Substitutions in a minibinder against an SMI1/KNR4 family protein

Target, an SMI1/KNR4 family protein from Pseudomonadota: MYRPEANAHDPESLPDRLAREDSSLLAAQGLPRDAAPFLSFYAYSQTEIESRVQNVGLPESYFPLGHNGSGDVVAIDMDSRHVIYFNHDRYNGRVFINSSLPQFAETLCIYQEHLTKEAMADCLDAIATIDSRAVDLGSMWPSRVATSRARIIAASPEGIGARSVAGFSAG

Starting binder, 73 residues: SEIEEPAAIELRAFQFSLELKKKVKEAKKKGATKEELIELAKKELKKAIEEDPALELFQPDILNSFLIFIERQ

Predicted complex (target, then binder):
């Protein structure tokens, strides 16, 4: 039966260093090709993996999954099973995402659901239920949820339709 | 301070990003060059923001996601 799971991995392409549960998820379902918040995932070829090791300096203990909207590599640390990204604006400093790939996949669903229902105020509590470390300060999810919740002050007190209000300089 | 629905705006922006990638794939099948695909994407994004100004809040995310996407096409 054909299933439109865009990113299922070839089981033979997955390294033995990956935990069995993580390999099973990647081979059976994979990750969605695109997920909120502007994340993209791929079943990278061996050539593409080697390029990231050489050109981005990805340590060999990491298995790349994809990237965020800024192009930061999202990867599994195969030794700890942590899902992390490398923040290129901070000398590829590691930013924690989730404790494991299954928890990361579930968190993507939680985020999408709360985004769709406009229930972002409850999103971090829901994430914490499945992965309490994912909501620690400095992890990715608190900052992404905060961005989705930030108050957007679209206009000054003079009104929204006055983006170019001449009176703004009267003070 | 009337506009306080950033989650709804983010969802619309993400959905537009997906539709943009789909449209670009179709144009590539018809022989568009990478430069033409980038111009198509910028034109579509400009039009989308004119019709839905709130999307401007996520314009960098949409553009960056697209530019990374196009490198693999």
């Amino acid at each position: 039966m054909y299933r439109p799971e865009a990113n299922a991995h070839d089981p033979e392409s997955l390294p033995d260093r990956l935990a069995r549960e993580d390999s099973s998820l990647l081979a059976a379902q994979g990750l969605p090709r695109d997920a909120a918040p502007f994340l993209s995932f791929y079943a990278y070829s061996q050539t593409e993996i080697e390029s990231r090791v050489q050109n981005v300096g990805l340590p060999e203990s990491y298995f790349p999954l994809g990237h965020n909207g800024s192009g930061d590599v999202v990867a599994i640390d195969m030794d700890s099973r942590h899902v992390i990204y490398f923040n290129h604006d901070r000398y590829n400093g590691r930013v924690f995402i989730n404790s494991s790939l299954p928890q990361f996949a579930e968190t993507l669903c939680i985020y999408q659901e709360h985004l769709t229902k406009e229930a972002m105020a409850d999103c971090l509590d829901a994430i914490a239920t499945i992965d309490s470390r994912a909501v620690d300060l400095g992890s990715m999810w608190p900052s992404r949820v905060a961005t989705s919740r930030a108050r957007i002050i679209a206009a000054s007190p003079e009104g929204i339709g006055a983006r170019s209000v001449a009176g703004f300089s009267a003070g | 301070s009337e506009i306080e629905e950033p989650a709804a705006i983010e969802l619309r922006a993400f959905q537009f990003s997906l539709e943009l990638k789909k449209k670009v794939k179709e144009a590539k099948k018809k022989g568009a060059t990478k430069e033409e695909l980038i111009e198509l994407a910028k034109k579509e994004l400009k039009k989308a923001i004119e019709e839905d100004p709130a999307l401007e809040l996520f314009q960098p995310d949409i553009l960056n996601s697209f530019l990374i996407f196009i490198e693999r096409q």

The binder's first helix lies against the target's D34–F38 loop and its helical residues Y111, L115, T116 and S148. The third helix meets target F38, Y42, E48, H67 and I152. Nothing here has been tested at the bench, so every structure and binding outcome is a model's prediction. Each variant is made from, and compared with, the best design so far.

1. Q: Is F14V predicted to bind worse than the starting design? A: Yes, worse. In the first helix, binder F14 spreads across target D34, A35, A36 and F38. Valine no longer reaches D34, and the pose shifts, costing binder E10 its packing on target Y111. Covering this loop probably takes a large side chain.

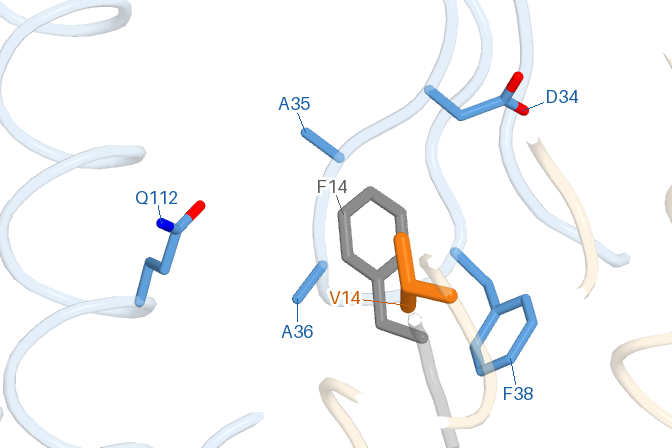
F14V beside target D34, A35, A36 and F38, with the old side chain gray, the new one orange and target residues blue. Throughout, dashed lines are the polar contacts of just the one model drawn; the discussion ignores those that don't recur across predictions.

2. Q: Is A13L predicted to bind more strongly? A: No, far more weakly. Binder A13, in the first helix, only grazes target F38. Leucine might seem a way to extend that contact, but the model finds no reliable placement for the variant. Crowding is a plausible cause, though there are no new contacts to confirm it.

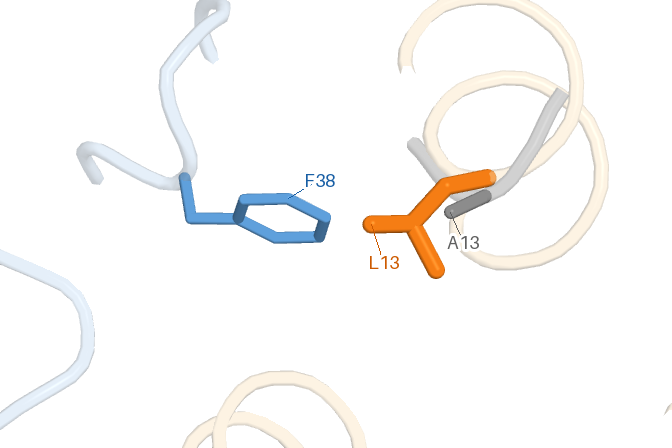
A13L near target F38, with the variant laid onto the earlier pose.

3. Q: What is the binding verdict on E10Q/D61K? A: Very unfavorable, with much weaker binding predicted. First-helix E10 hydrogen-bonds to target Y111 and S148 and rests against L115, while third-helix D61 lies on target F38. The variant removes both negative charges, adds a positive one and cannot be placed with confidence. Either substitution could be responsible.

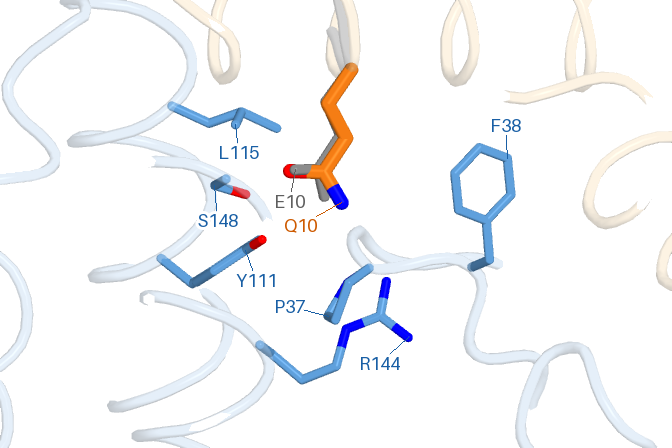
E10Q laid onto the earlier pose, near target F38, Y111, L115, R144 and S148.

4. Q: Should I worry about L11F/L57D? A: Yes, binding is predicted to worsen. First-helix L11 contacts target L115 and T116, whereas phenylalanine keeps only T116. Third-helix L57 sits against target I152, whereas aspartate merely brushes R151. The shifted pose gives binder E10 a salt bridge to target R144, which apparently cannot repay the lost hydrophobic packing. The blame cannot be divided between the substitutions.

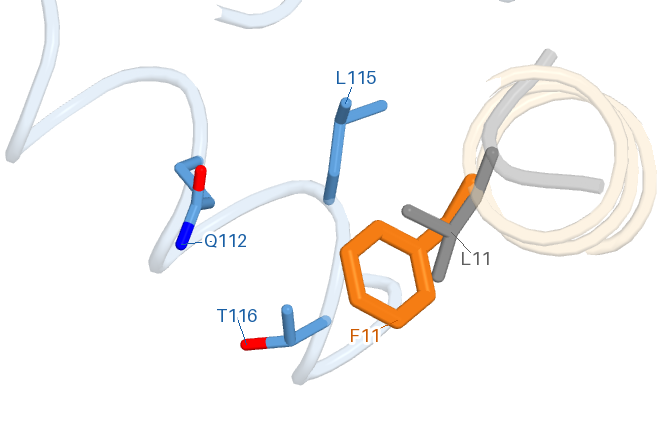
L11F beside target Q112, L115 and T116.

5. Q: Is L57F expected to bind worse than the best design so far? A: No, they are comparable. The pose shifts, but phenylalanine leans on target I152 just as leucine does. This position seems to accept either hydrophobic side chain, with no reward for extra bulk.

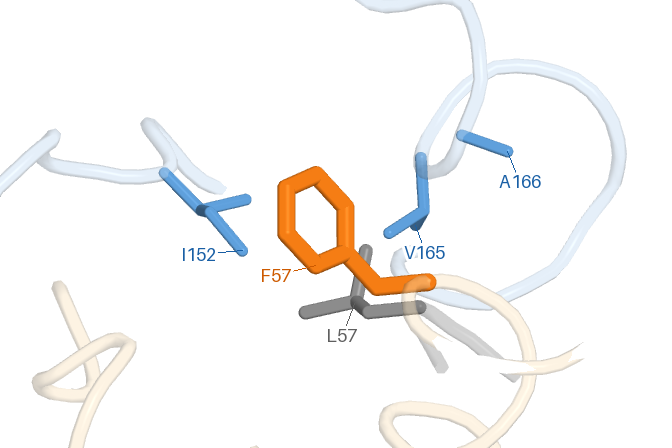
L57F beside target I152, V165 and A166.

6. Q: Is N64D predicted to bind more strongly? A: No, it appears comparable. Binder N64, in the third helix, makes only glancing contact with target G69, and so does the similarly sized aspartate despite a shift in pose. The added charge probably has little to interact with here.

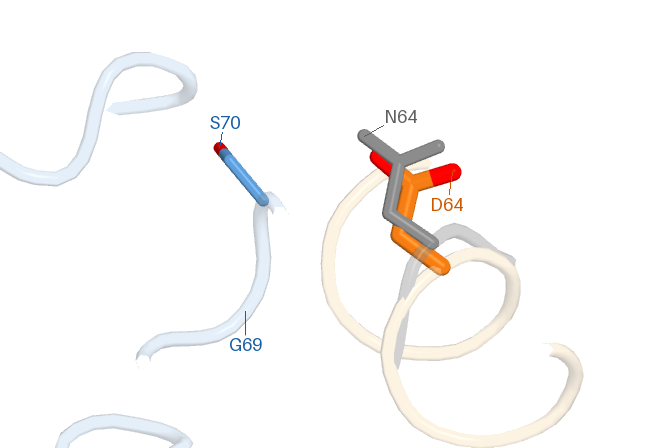
N64D near target G69 and S70.

7. Q: What is the binding verdict on K21E? A: Strongly unfavorable, with far weaker binding predicted. First-helix K21 forms a salt bridge with target D34. The glutamate variant has no trustworthy pose, but the likely explanation is that reversing the charge turns attraction into repulsion. The starting design remains the best so far.

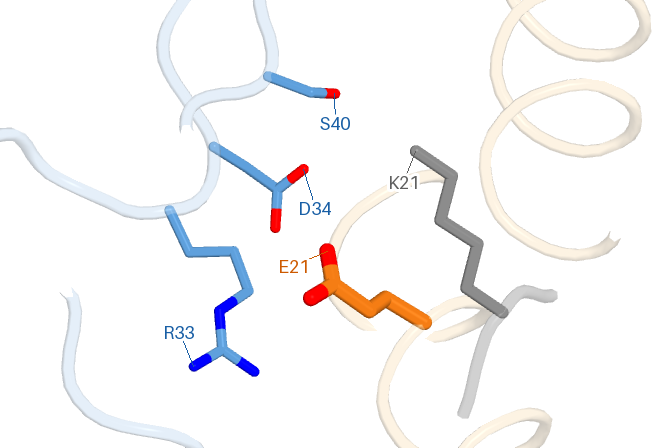
K21E near target R33, D34 and S40.

8. Q: Is P6I cause for concern? A: No, it is predicted to enhance binding. At the start of the first helix, isoleucine contacts target S148 and I152, as proline does. The pose shifts, however, bringing binder I3 onto target M120 and binder E4 onto target E118 and A119, while binder E10 loses its hydrogen bond to S148. Removing proline's rigid ring may let the N-terminus settle against the target. P6I is carried forward.

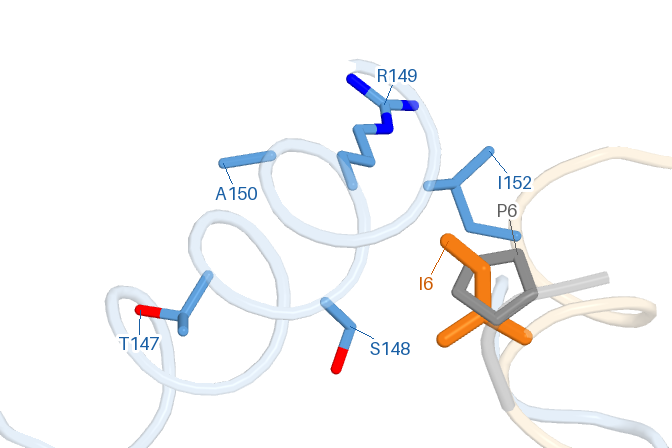
P6I beside target T147, S148, A150 and I152.

9. Q: Is F58V/L63I predicted to bind worse than the best design so far? A: Yes, far worse. Both positions are in the third helix. Binder F58 rests on target F38, a contact the smaller valine cannot hold. I63 reaches target F168, where L63 has no lasting partner, but the shifted pose takes binder E10 off target L115. Losing the aromatic pairing is a likely cause, though this variant does not isolate it.

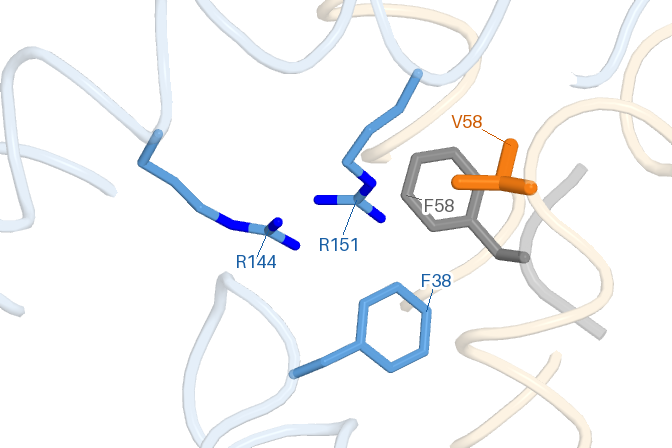
F58V near target F38, R144 and R151.

10. Q: Is E4R/I62L predicted to bind more strongly? A: No, much more weakly. Binder E4, in the N-terminal strand, lies along target E118–M120 and hydrogen-bonds to the backbone of A119–A121. Arginine only skims E118, despite their opposite charges. In the third helix, L62 keeps isoleucine's contact with target F38, but binder F14 loses its own. Either loss could matter.

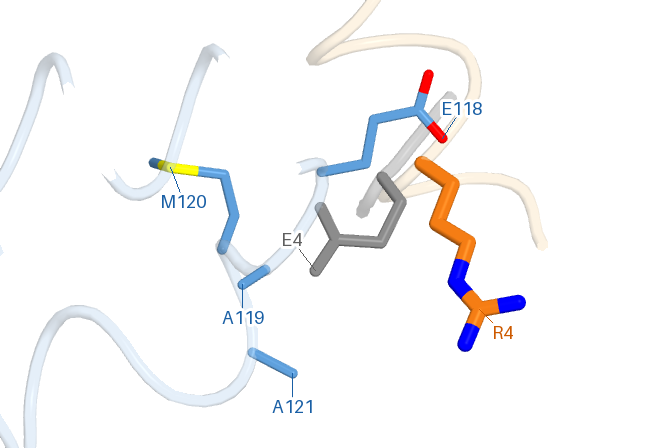
E4R beside target E118, A119, M120 and A121.

11. Q: What is the binding verdict on I6V/S65T? A: Favorable, with stronger binding predicted. Binder V6 trades isoleucine's contact with target I152 for T147 and A150, keeps S148, and forms a backbone hydrogen bond with A150. The N-terminus leaves target E118–M120, and the backbones of binder E2, E4 and A7 bond to those of target A154, I152 and S148, respectively. Third-helix T65, like serine, touches the target only lightly. The smaller valine may allow this strand-like pairing, but the credit belongs to the pair, and both are carried forward.

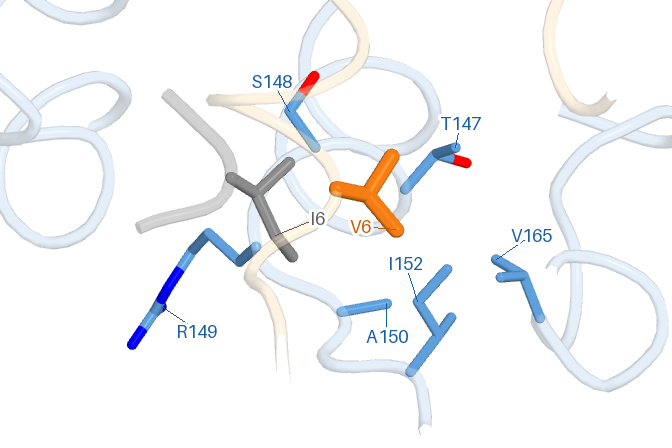
I6V beside target T147, S148, A150, I152 and V165.

12. Q: Should I be uneasy about T65S/R72S? A: Yes, binding is predicted to weaken. At the end of the third helix, binder R72 lies against target Y42 and forms a salt bridge with E48. Serine is too short and uncharged to do either job. Restoring S65 removes only a faint contact with target F38, so R72S is the likelier, though unproven, cause.

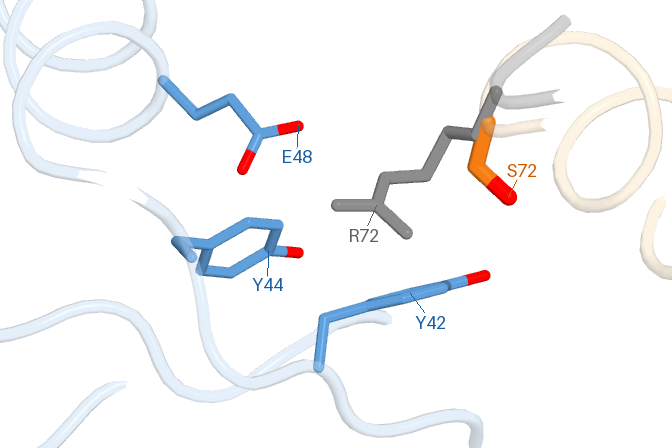
R72S near target Y42, Y44 and E48.

13. Q: Is L11K expected to bind worse than the best design so far? A: Yes, worse. Lysine keeps leucine's contact with target L115, adds packing and a hydrogen bond at T116, and forms a salt bridge with E118. Yet the pose shifts, and the backbone bonds from binder E2, E4 and V6 disappear. The local gains seem to be worth less than that pairing.

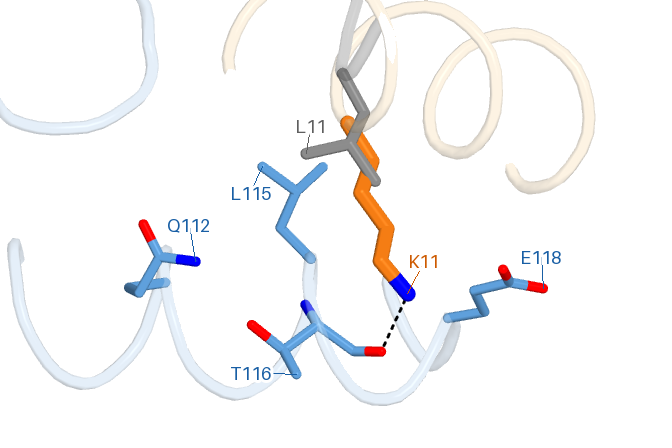
L11K beside target Q112, L115, T116 and E118.

14. Q: Is D61H/F69N predicted to bind more strongly? A: No, more weakly. In the third helix, H61 keeps aspartate's contact with target F38 and also reaches G69 and F168. Binder position 69 barely meets target Y42 with either side chain. The contacts do not explain the decline, though losing D61's charge or F69's hydrophobic bulk might.

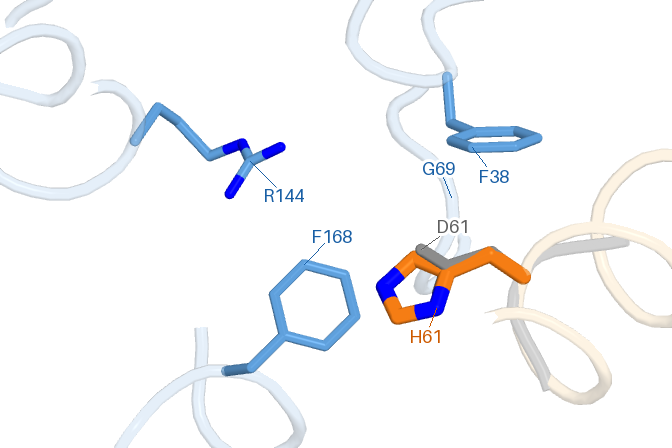
D61H beside target F38, G69, R144 and F168.

15. Q: What is the binding verdict on E56I/R72H? A: Unfavorable, with weaker binding predicted. Third-helix position 56 stays clear of the target with either residue. H72 keeps arginine's packing on target Y42 but loses the salt bridge to E48. The binder's N-terminus also gives up its backbone pairing and returns toward target A119 and M120. The lost salt bridge echoes variant 12, though again a second substitution clouds the cause.

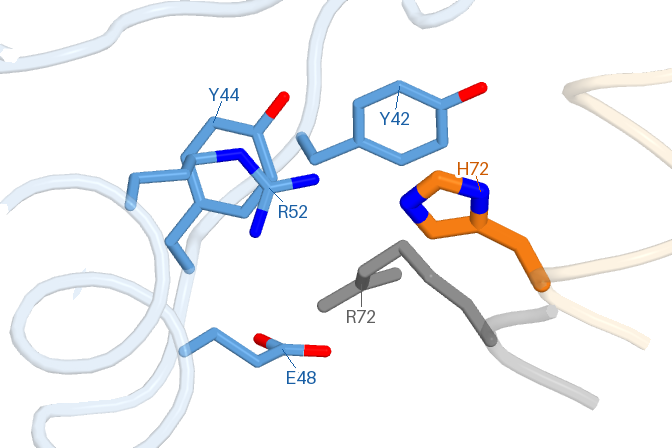
R72H near target Y42, Y44, E48 and R52.

The best design overall is variant 11, which differs from the start by P6V/S65T and is predicted to bind far better, with a confidently modelled interface.

Final binder: SEIEEVAAIELRAFQFSLELKKKVKEAKKKGATKEELIELAKKELKKAIEEDPALELFQPDILNTFLIFIERQ

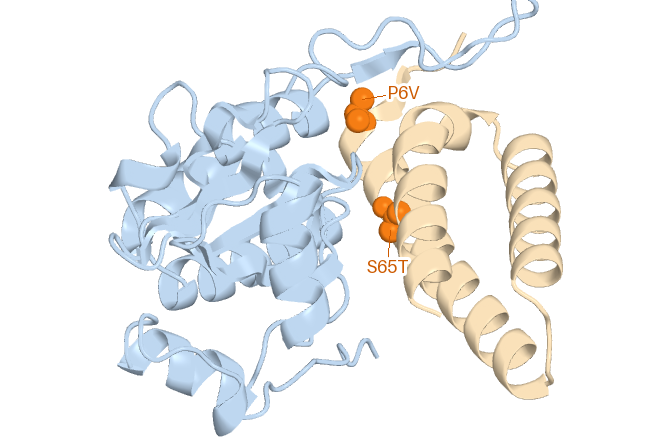
The final complex, with the target pale blue, the binder pale orange and the side chains that differ from the start as orange spheres.

The predictions favor a binder that surrounds target F38 and its loop with hydrophobic side chains: a large aromatic at position 14, a small alanine at 13 and, on less direct evidence, F58 and I62. They also favor backbone pairing between the binder's N-terminus and target S148–A154, seen with valine at 6 in a design that also carries T65. Binder E10 supplies hydrogen bonds to target Y111 and S148, and leucine at 11 suits target L115. Position 57, which meets target V165 and F168 in the final model, appears to want a hydrophobic residue. Positive charges are favored at 21, opposite target D34, and probably at 72, opposite target E48.

The predictions argue against shrinking F14, enlarging A13 or reversing the charge of K21. Replacing binder E4, E10, F58, D61 or R72 also looks risky, although each is changed only alongside another substitution. Added contacts are no guarantee of stronger predicted binding, especially when they come at the cost of the backbone pairing.